Nanobody variants against a Mesotoga Nudix hydrolase

The target is a Nudix hydrolase domain-containing protein from Mesotoga.

Target sequence: MKVEFYERCQIEDKKLMYAVVVSNYRGSWLFVRHKARTTWEIPGGRREYDEPIIETAHRELFEETGALKYVLTEVCDYSVTGDSPDYGRVYFAEIAELGQLPSFEIAARTLSTNLPDQMTYPDIQSQIFEKVLAIRERGHLF

Starting nanobody, numbered sequentially rather than by an antibody scheme: DVQLQESGGGLVQAGGSLRLSCAASGSLSSMVAYGWWRQAPGKEREFVARISRSGRTSLADSVKGRFTISIDSAENTLALQMNRLKPEDTAVYYCFAQNDDIYWGQGTQVTVSS

Modelled complex:
Amino acid sequence: MKVEFYERCQIEDKKLMYAVVVSNYRGSWLFVRHKARTTWEIPGGRREYDEPIIETAHRELFEETGALKYVLTEVCDYSVTGDSPDYGRVYFAEIAELGQLPSFEIAARTLSTNLPDQMTYPDIQSQIFEKVLAIRERGHLF
Amino acid sequence: DVQLQESGGGLVQAGGSLRLSCAASGSLSSMVAYGWWRQAPGKEREFVARISRSGRTSLADSVKGRFTISIDSAENTLALQMNRLKPEDTAVYYCFAQNDDIYWGQGTQVTVSS
Repeated sequence: MKVEFYERCQIEDKKLMYAVVVSNYRGSWLFVRHKARTTWEIPGGRREYDEPIIETAHRELFEETGALKYVLTEVCDYSVTGDSPDYGRVYFAEIAELGQLPSFEIAARTLSTNLPDQMTYPDIQSQIFEKVLAIRERGHLF
Repeated sequence: DVQLQESGGGLVQAGGSLRLSCAASGSLSSMVAYGWWRQAPGKEREFVARISRSGRTSLADSVKGRFTISIDSAENTLALQMNRLKPEDTAVYYCFAQNDDIYWGQGTQVTVSS
């Protein structure tokens, strides 16, 4: 499965189906596990009808991590190849304050120095995570 | 910066209703979300309700179907309509407004008696 990356703001908001929020809390990376799953994911989720994608990012970050104080930065856009490519926007969240996890679809959150061993979409999410690390390491955009 | 002031708390019988208001001193238009948390005695604060800038709402499972959150843009206020109140809804209710920082009100006491 091939993931393609685009410069930020290159994909029109209306085509974006997902927001993915690579999240850091005090130097550790934050991952979440859905109640129906045994695997870890980067926080994020599907755009709701007529929702601007930036609001998807804020909503999913709140619902999945309980983050209260943070800076949210656009990093890049991505697509997963196929006949009808699905587009997403990648955000970085620098979280200063985590609150209590709200009672939605997440069973647990965890802090890690690297990607967890058991990811729900390991090929796609590893590429997204590595892309964010590469951009951050070079000091570009954030 | 935004200052938030709650009102509408009080004592009510189980099954009753209350409407909380949160007045903002400053523009709510710069925020990405608004809402309510509550804290019962001896417990950690818990999420109650959230409304986004575009008007999309999220409610905690424990209040879904009973509580409604809304914004009155003309009066620059946030409201929480609480119906079919239960003793377990007893708490201090805090409104919040959020952008890259979070702003809290001082809290208002809601007490539900049997």

Every structure here, like every gain, loss or tie, is a computational estimate and not a measurement.

In the binder's CDR1, Val32 rests against the target's His58. In your opinion, does p.Val32Leu push affinity up or down? Neither direction, the prediction suggests. Leu32 lies against target Glu55 instead, and that glutamate gains a salt bridge to binder Arg50 while losing a hydrogen bond to binder Ser54. Such trades may cancel out, and the starting design remains the incumbent.

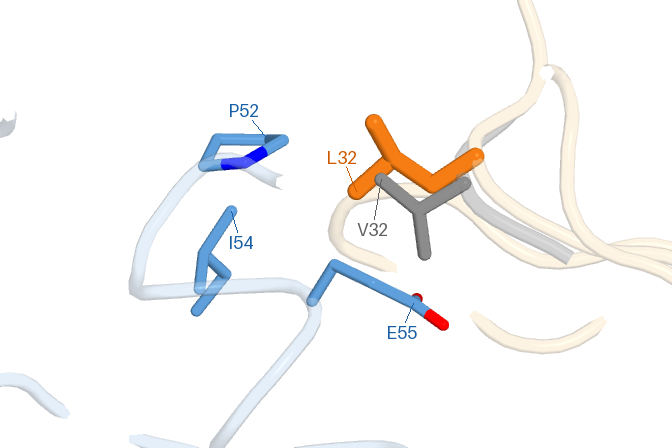
The p.Val32Leu swap near target Pro52, Ile54 and Glu55, with the old binder overlaid on the new pose, the old side chain gray, the new one orange and target residues blue. Only one of the repeated predictions is pictured each time, with dashes for its possible hydrogen bonds; the discussion ignores those that don't recur across predictions.

Binder Leu59 in CDR2 only grazes target Phe104, while Ile102 in CDR3 leans on target Leu68. What's the binding verdict on p.Leu59Ile + p.Ile102Thr? Favorable: much stronger predicted binding, making this the incumbent. Ile59 has no lasting contact, but Thr102 lies against target Lys69 and forms backbone-involving hydrogen bonds with it and Tyr70. Binder Asp100 also pairs backbones with target Leu72. CDR3 seems to fit this target strand better, though neither swap can claim the credit alone.

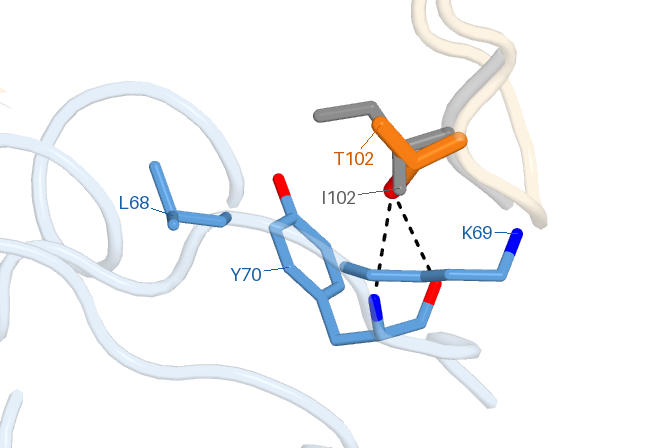
The p.Ile102Thr swap beside target Leu68, Lys69 and Tyr70, with the old binder overlaid on the new pose.

Binder Ser54 hydrogen-bonds to target Glu55, binder Arg56 engages target Glu48, Tyr49 and Glu51, and Thr102 holds the strand. Would p.Ser54Glu + p.Arg56Val + p.Thr102Asn outcompete the incumbent? No, it is predicted to lose badly, and no reliable binding arrangement emerges. Adding an acid and removing a base beside several glutamates may cause repulsion, but the three effects cannot be separated.

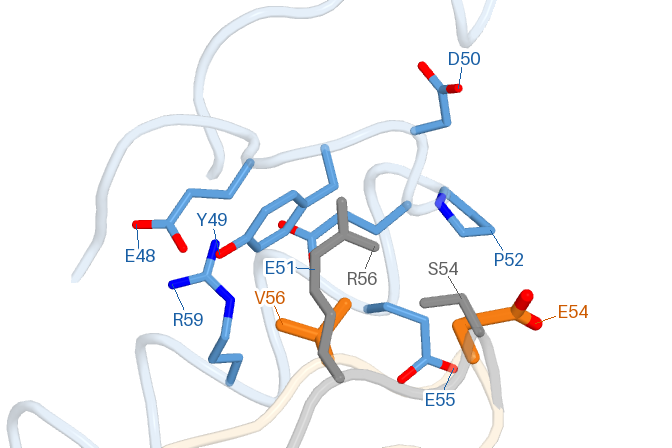
The p.Ser54Glu + p.Arg56Val swaps near target Glu48, Tyr49, Glu51 and Glu55.

Binder Arg56 forms a salt bridge with target Glu48, and binder Ser58 touches target Phe62. Which way would you expect p.Arg56Phe + p.Ser58Tyr to move affinity? Sharply down, by the prediction. The variant cannot be placed with confidence; perhaps two aromatic rings crowd this part of CDR2.

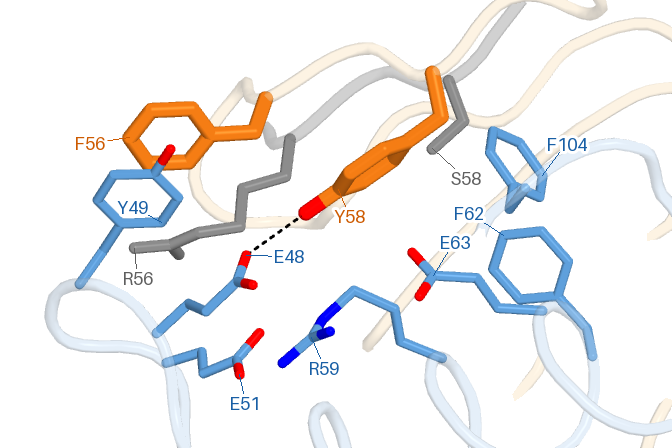
The p.Arg56Phe + p.Ser58Tyr swaps near target Glu48, Arg59, Phe62 and Phe104.

Return to binder Thr102, bonded to target Lys69 and Tyr70. What's the verdict on p.Thr102Asp? Unfavorable: far weaker predicted binding, with no trustworthy pose to inspect. A plausible reason is that threonine's hydroxyl can donate a hydrogen bond to a backbone carbonyl, whereas charged aspartate cannot.

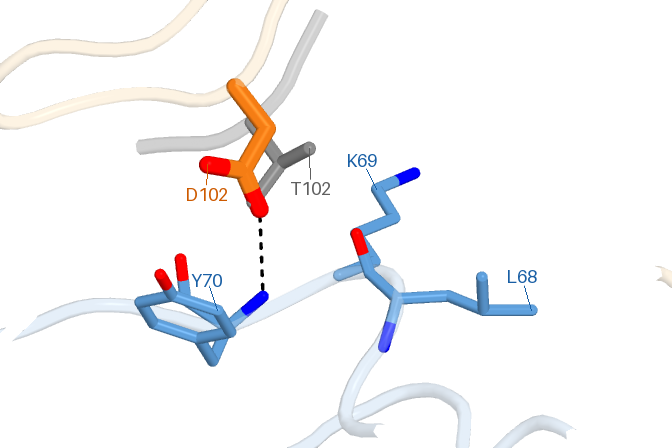
The p.Thr102Asp swap beside target Leu68, Lys69 and Tyr70.

Binder Ser54 bonds to target Glu55, and Gln98 in CDR3 sits against target His58 and Tyr70. Could p.Ser54His + p.Gln98Trp beat the incumbent? No, it is expected to lose by a wide margin. The pose is too uncertain to say why, although either larger ring might lack room.

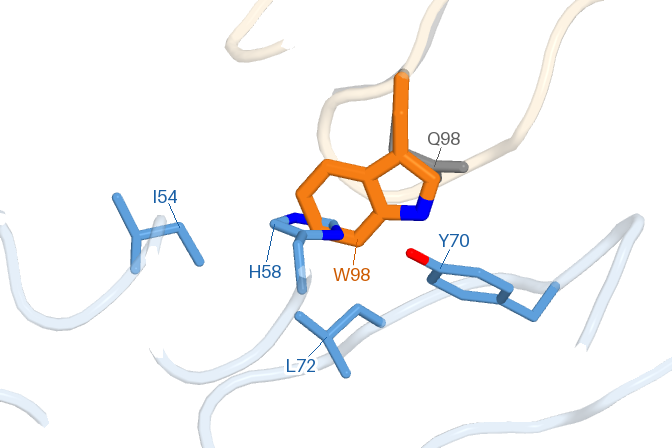
The p.Gln98Trp swap near target Ile54, His58, Tyr70 and Leu72, with the variant overlaid on the earlier pose.

In the incumbent, binder Val32 nestles against Ile54, Glu55 and His58 on the target's helix. Does p.Val32Thr send affinity up or down, do you think? Far down, as computed. Thr32 keeps the latter two contacts but loses Ile54, and binder Thr102 loses its bond to target Tyr70. Threonine has nearly valine's shape, so its polarity is the likely problem.

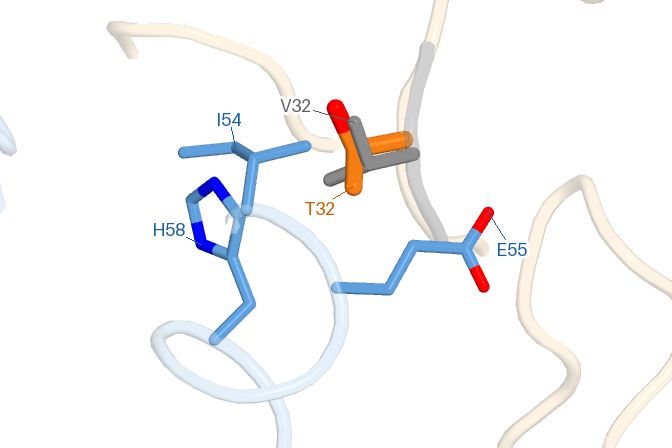
The p.Val32Thr swap beside target Ile54, Glu55 and His58.

Take that same helix-facing valine together with binder Asp100, whose backbone pairs with target Leu72. How do you judge p.Val32Ile + p.Asp100Leu? Unfavorable: modelled binding is much weaker. Ile32 keeps all three helix contacts, and Leu100 keeps the backbone bond while adding packing against Leu72. Binder Thr102 loses its bond to target Lys69, but the contacts hardly explain so large a drop.

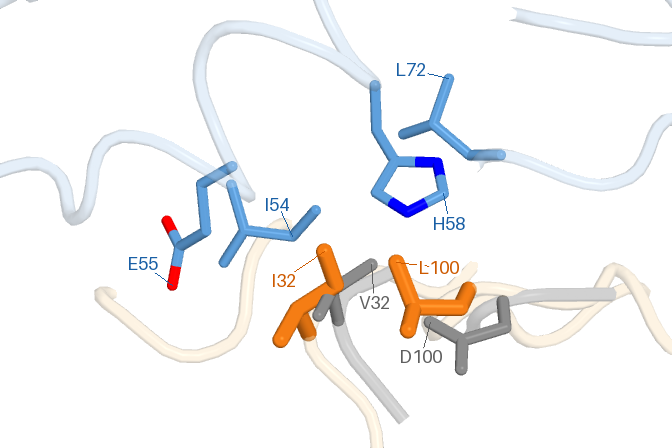
The p.Val32Ile + p.Asp100Leu swaps with target Ile54, Glu55, His58 and Leu72.

Binder Ser58 offers only a small surface to target Phe62. Would p.Ser58Ile outcompete the incumbent? No, it is predicted to fall far behind. Yet Ile58 reaches target Arg59, Phe62, Glu63 and Phe104. More contact need not mean a better fit, and pressing a bulky hydrocarbon against charged residues may be costly.

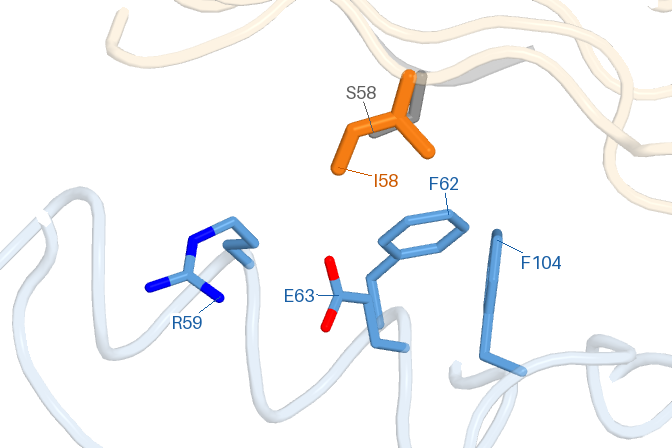
The p.Ser58Ile swap among target Arg59, Phe62, Glu63 and Phe104.

Binder Gln98 lies against target His58 and Tyr70. Would you say p.Gln98Ala raises affinity or lowers it? It raises predicted affinity, and this variant becomes the incumbent. Ala98 scarcely reaches either residue, while binder Ser52 gains packing against target Glu55 amid other shifts. Shedding a long polar side chain may let the surfaces settle together more comfortably.

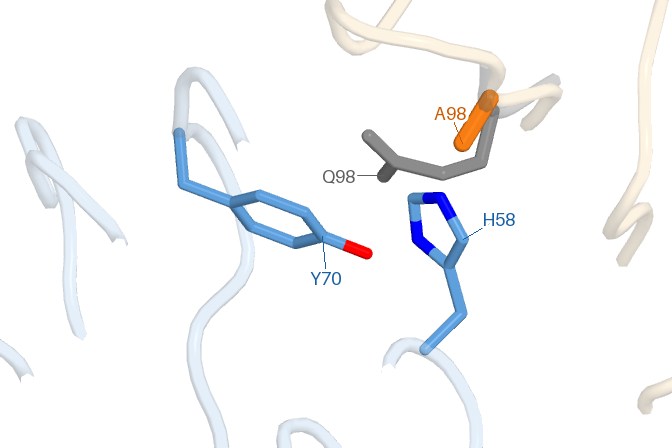
The p.Gln98Ala swap beside target His58 and Tyr70.

Ala33 in CDR1 touches target His58. Binder Ser58 now just brushes target Glu63, as Asp101 in CDR3 does target Tyr70 and Val71. What's the verdict on p.Ala33Val + p.Ser58Thr + p.Asp101Val? Favorable: stronger predicted binding, so all three swaps join the incumbent. Both valines keep their predecessors' contacts, while Thr58 meets target Phe104. Modest added packing may help, but no swap is tested alone.

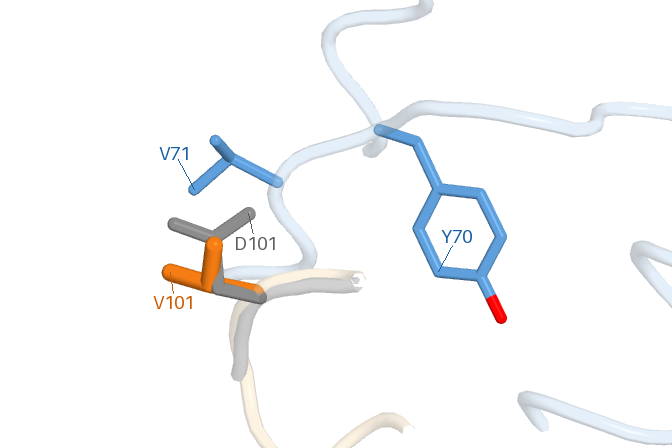
The p.Asp101Val swap beside target Tyr70 and Val71.

Binder Ser54 tucks against target Pro52 and bonds to target Glu55 through both backbone and side chain. Would p.Ser54Met win against the incumbent? No, the prediction has it losing heavily. Met54 only skims those residues, and binder Arg56 lets go of target Tyr49 and Glu51. Methionine has no hydroxyl to offer, and its length probably displaces the loop.

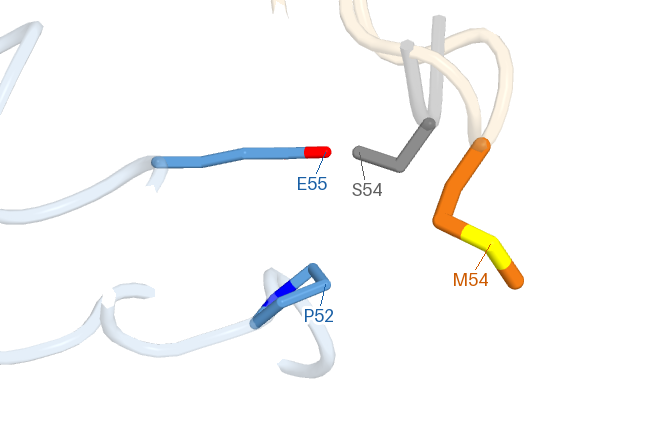
The p.Ser54Met swap beside target Pro52 and Glu55.

Binder Arg56 makes a salt bridge to target Glu48, bonds to the backbone of target Tyr49 and rests on target Glu51. Up or down for affinity with p.Arg56Gln? Neither, as far as the prediction can tell, so the incumbent stays. Gln56 merely lies against Tyr49. Perhaps arginine's polar contacts only just repay the cost of shedding water.

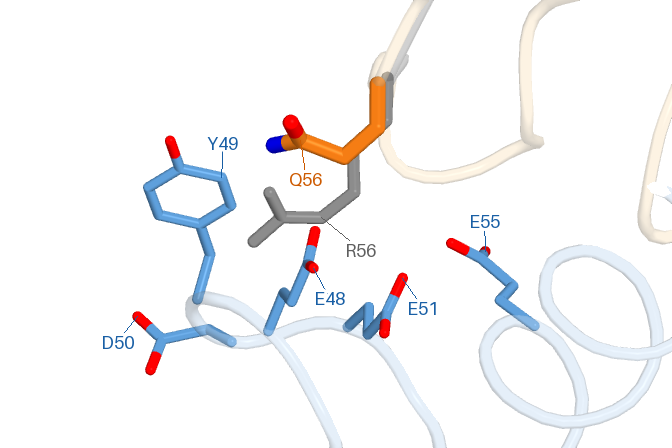
The p.Arg56Gln swap near target Glu48, Tyr49 and Glu51.

Now shorten that same arginine, with its hold on the target's acidic loop, even further. What's the verdict on p.Arg56Ser? Indifferent: no real change in predicted binding, and Arg56 is retained. Ser56 makes no persistent target contact, which suggests that the salt bridge is dispensable in this design.

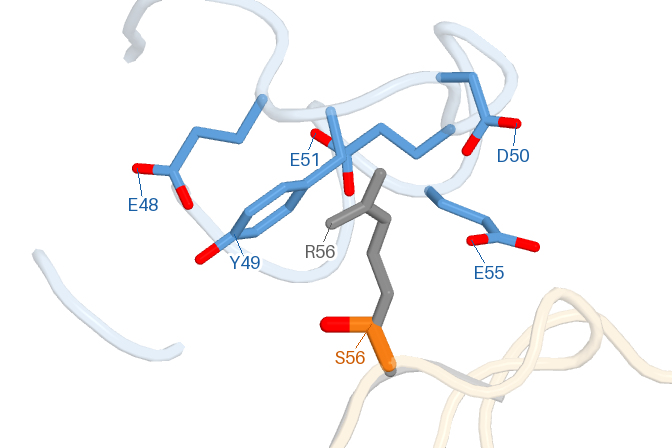
The p.Arg56Ser swap near target Glu48, Tyr49 and Glu51.

Binder Ser54 grips target Glu55, binder Ala98 grazes target His58 and Tyr70, and binder Asp100 pairs with target Leu72. Could p.Ser54Gly + p.Ala98Lys + p.Asp100Leu displace the incumbent? No, it is expected to bind far more weakly, and no dependable pose results. The lost hydroxyl, the long lysine and the leucine, already part of one losing variant, are all suspects.

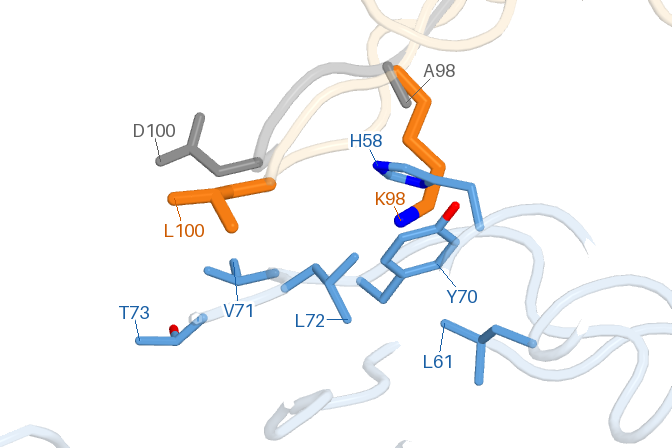
The p.Ala98Lys + p.Asp100Leu swaps near target His58, Tyr70 and Leu72, with the variant overlaid on the earlier pose.

Binder Val33 sits against target His58. Which way do you think p.Val33Leu pushes affinity? Down, according to the prediction. Leu33 still touches His58, and binder Arg50 gains a salt bridge to target Glu63. However, Arg50 leaves target Phe62 and binder Thr58 leaves target Phe104, so the extra bulk may disturb neighboring packing.

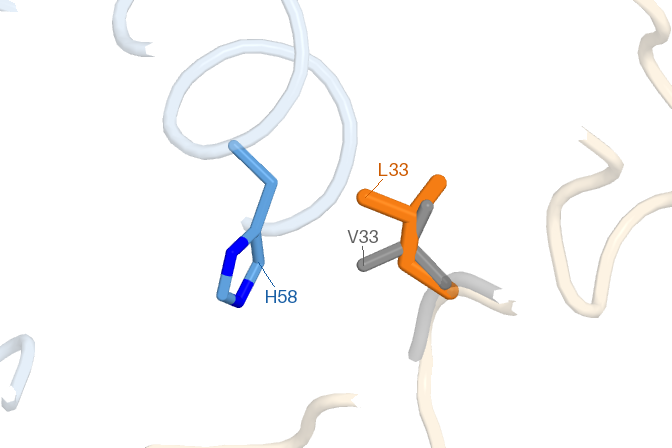
The p.Val33Leu swap beside target His58.

Arg50 in the binder's CDR2 lies along target Arg59 and Phe62. What's the binding verdict on p.Arg50Gln? Unfavorable: weaker computed binding. Gln50 keeps Phe62 but no longer reaches Arg59. Arginine's length may be worth more here than any relief from separating two positive charges.

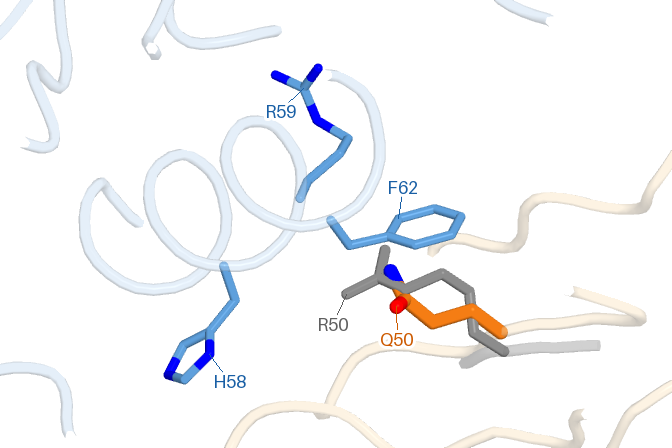
The p.Arg50Gln swap beside target His58, Arg59 and Phe62.

The best design overall carries p.Ala33Val + p.Ser58Thr + p.Leu59Ile + p.Gln98Ala + p.Asp101Val + p.Ile102Thr. It is predicted to bind far better than the starting nanobody, with a confidently modelled interface.

Final sequence: DVQLQESGGGLVQAGGSLRLSCAASGSLSSMVVYGWWRQAPGKEREFVARISRSGRTTIADSVKGRFTISIDSAENTLALQMNRLKPEDTAVYYCFAANDVTYWGQGTQVTVSS

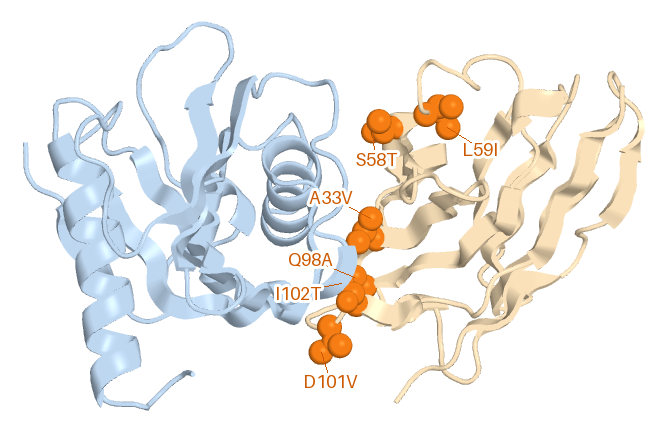
The final complex, with the target pale blue, the binder pale orange and side chains that differ from the start as orange spheres.

The predictions favor a binder that covers the target's helix and hydrogen-bonds along the nearby strand. On the helix, binder Val32 and Val33 meet target His58, while binder Trp37, Phe47 and Arg50 gather around target Phe62. Binder position 32 prefers a nonpolar side chain, valine or leucine; valine beats leucine at 33, and arginine beats glutamine at 50. Binder Ser52 and Ser54 hydrogen-bond to target Glu55, and every variant replacing Ser54 fares much worse, though only methionine is tried alone.

Along target Leu68 to Leu72, the modelled grip comes from binder Asp100, Thr102 and Trp104 bonding to the target's backbone. The predictions also favor a small alanine at binder position 98 and serine or threonine at 58, while position 56 tolerates glutamine or serine in place of arginine. They argue against threonine at 32, aspartate at 102 and bulky side chains at 54 or 58, even where the bulk adds contacts.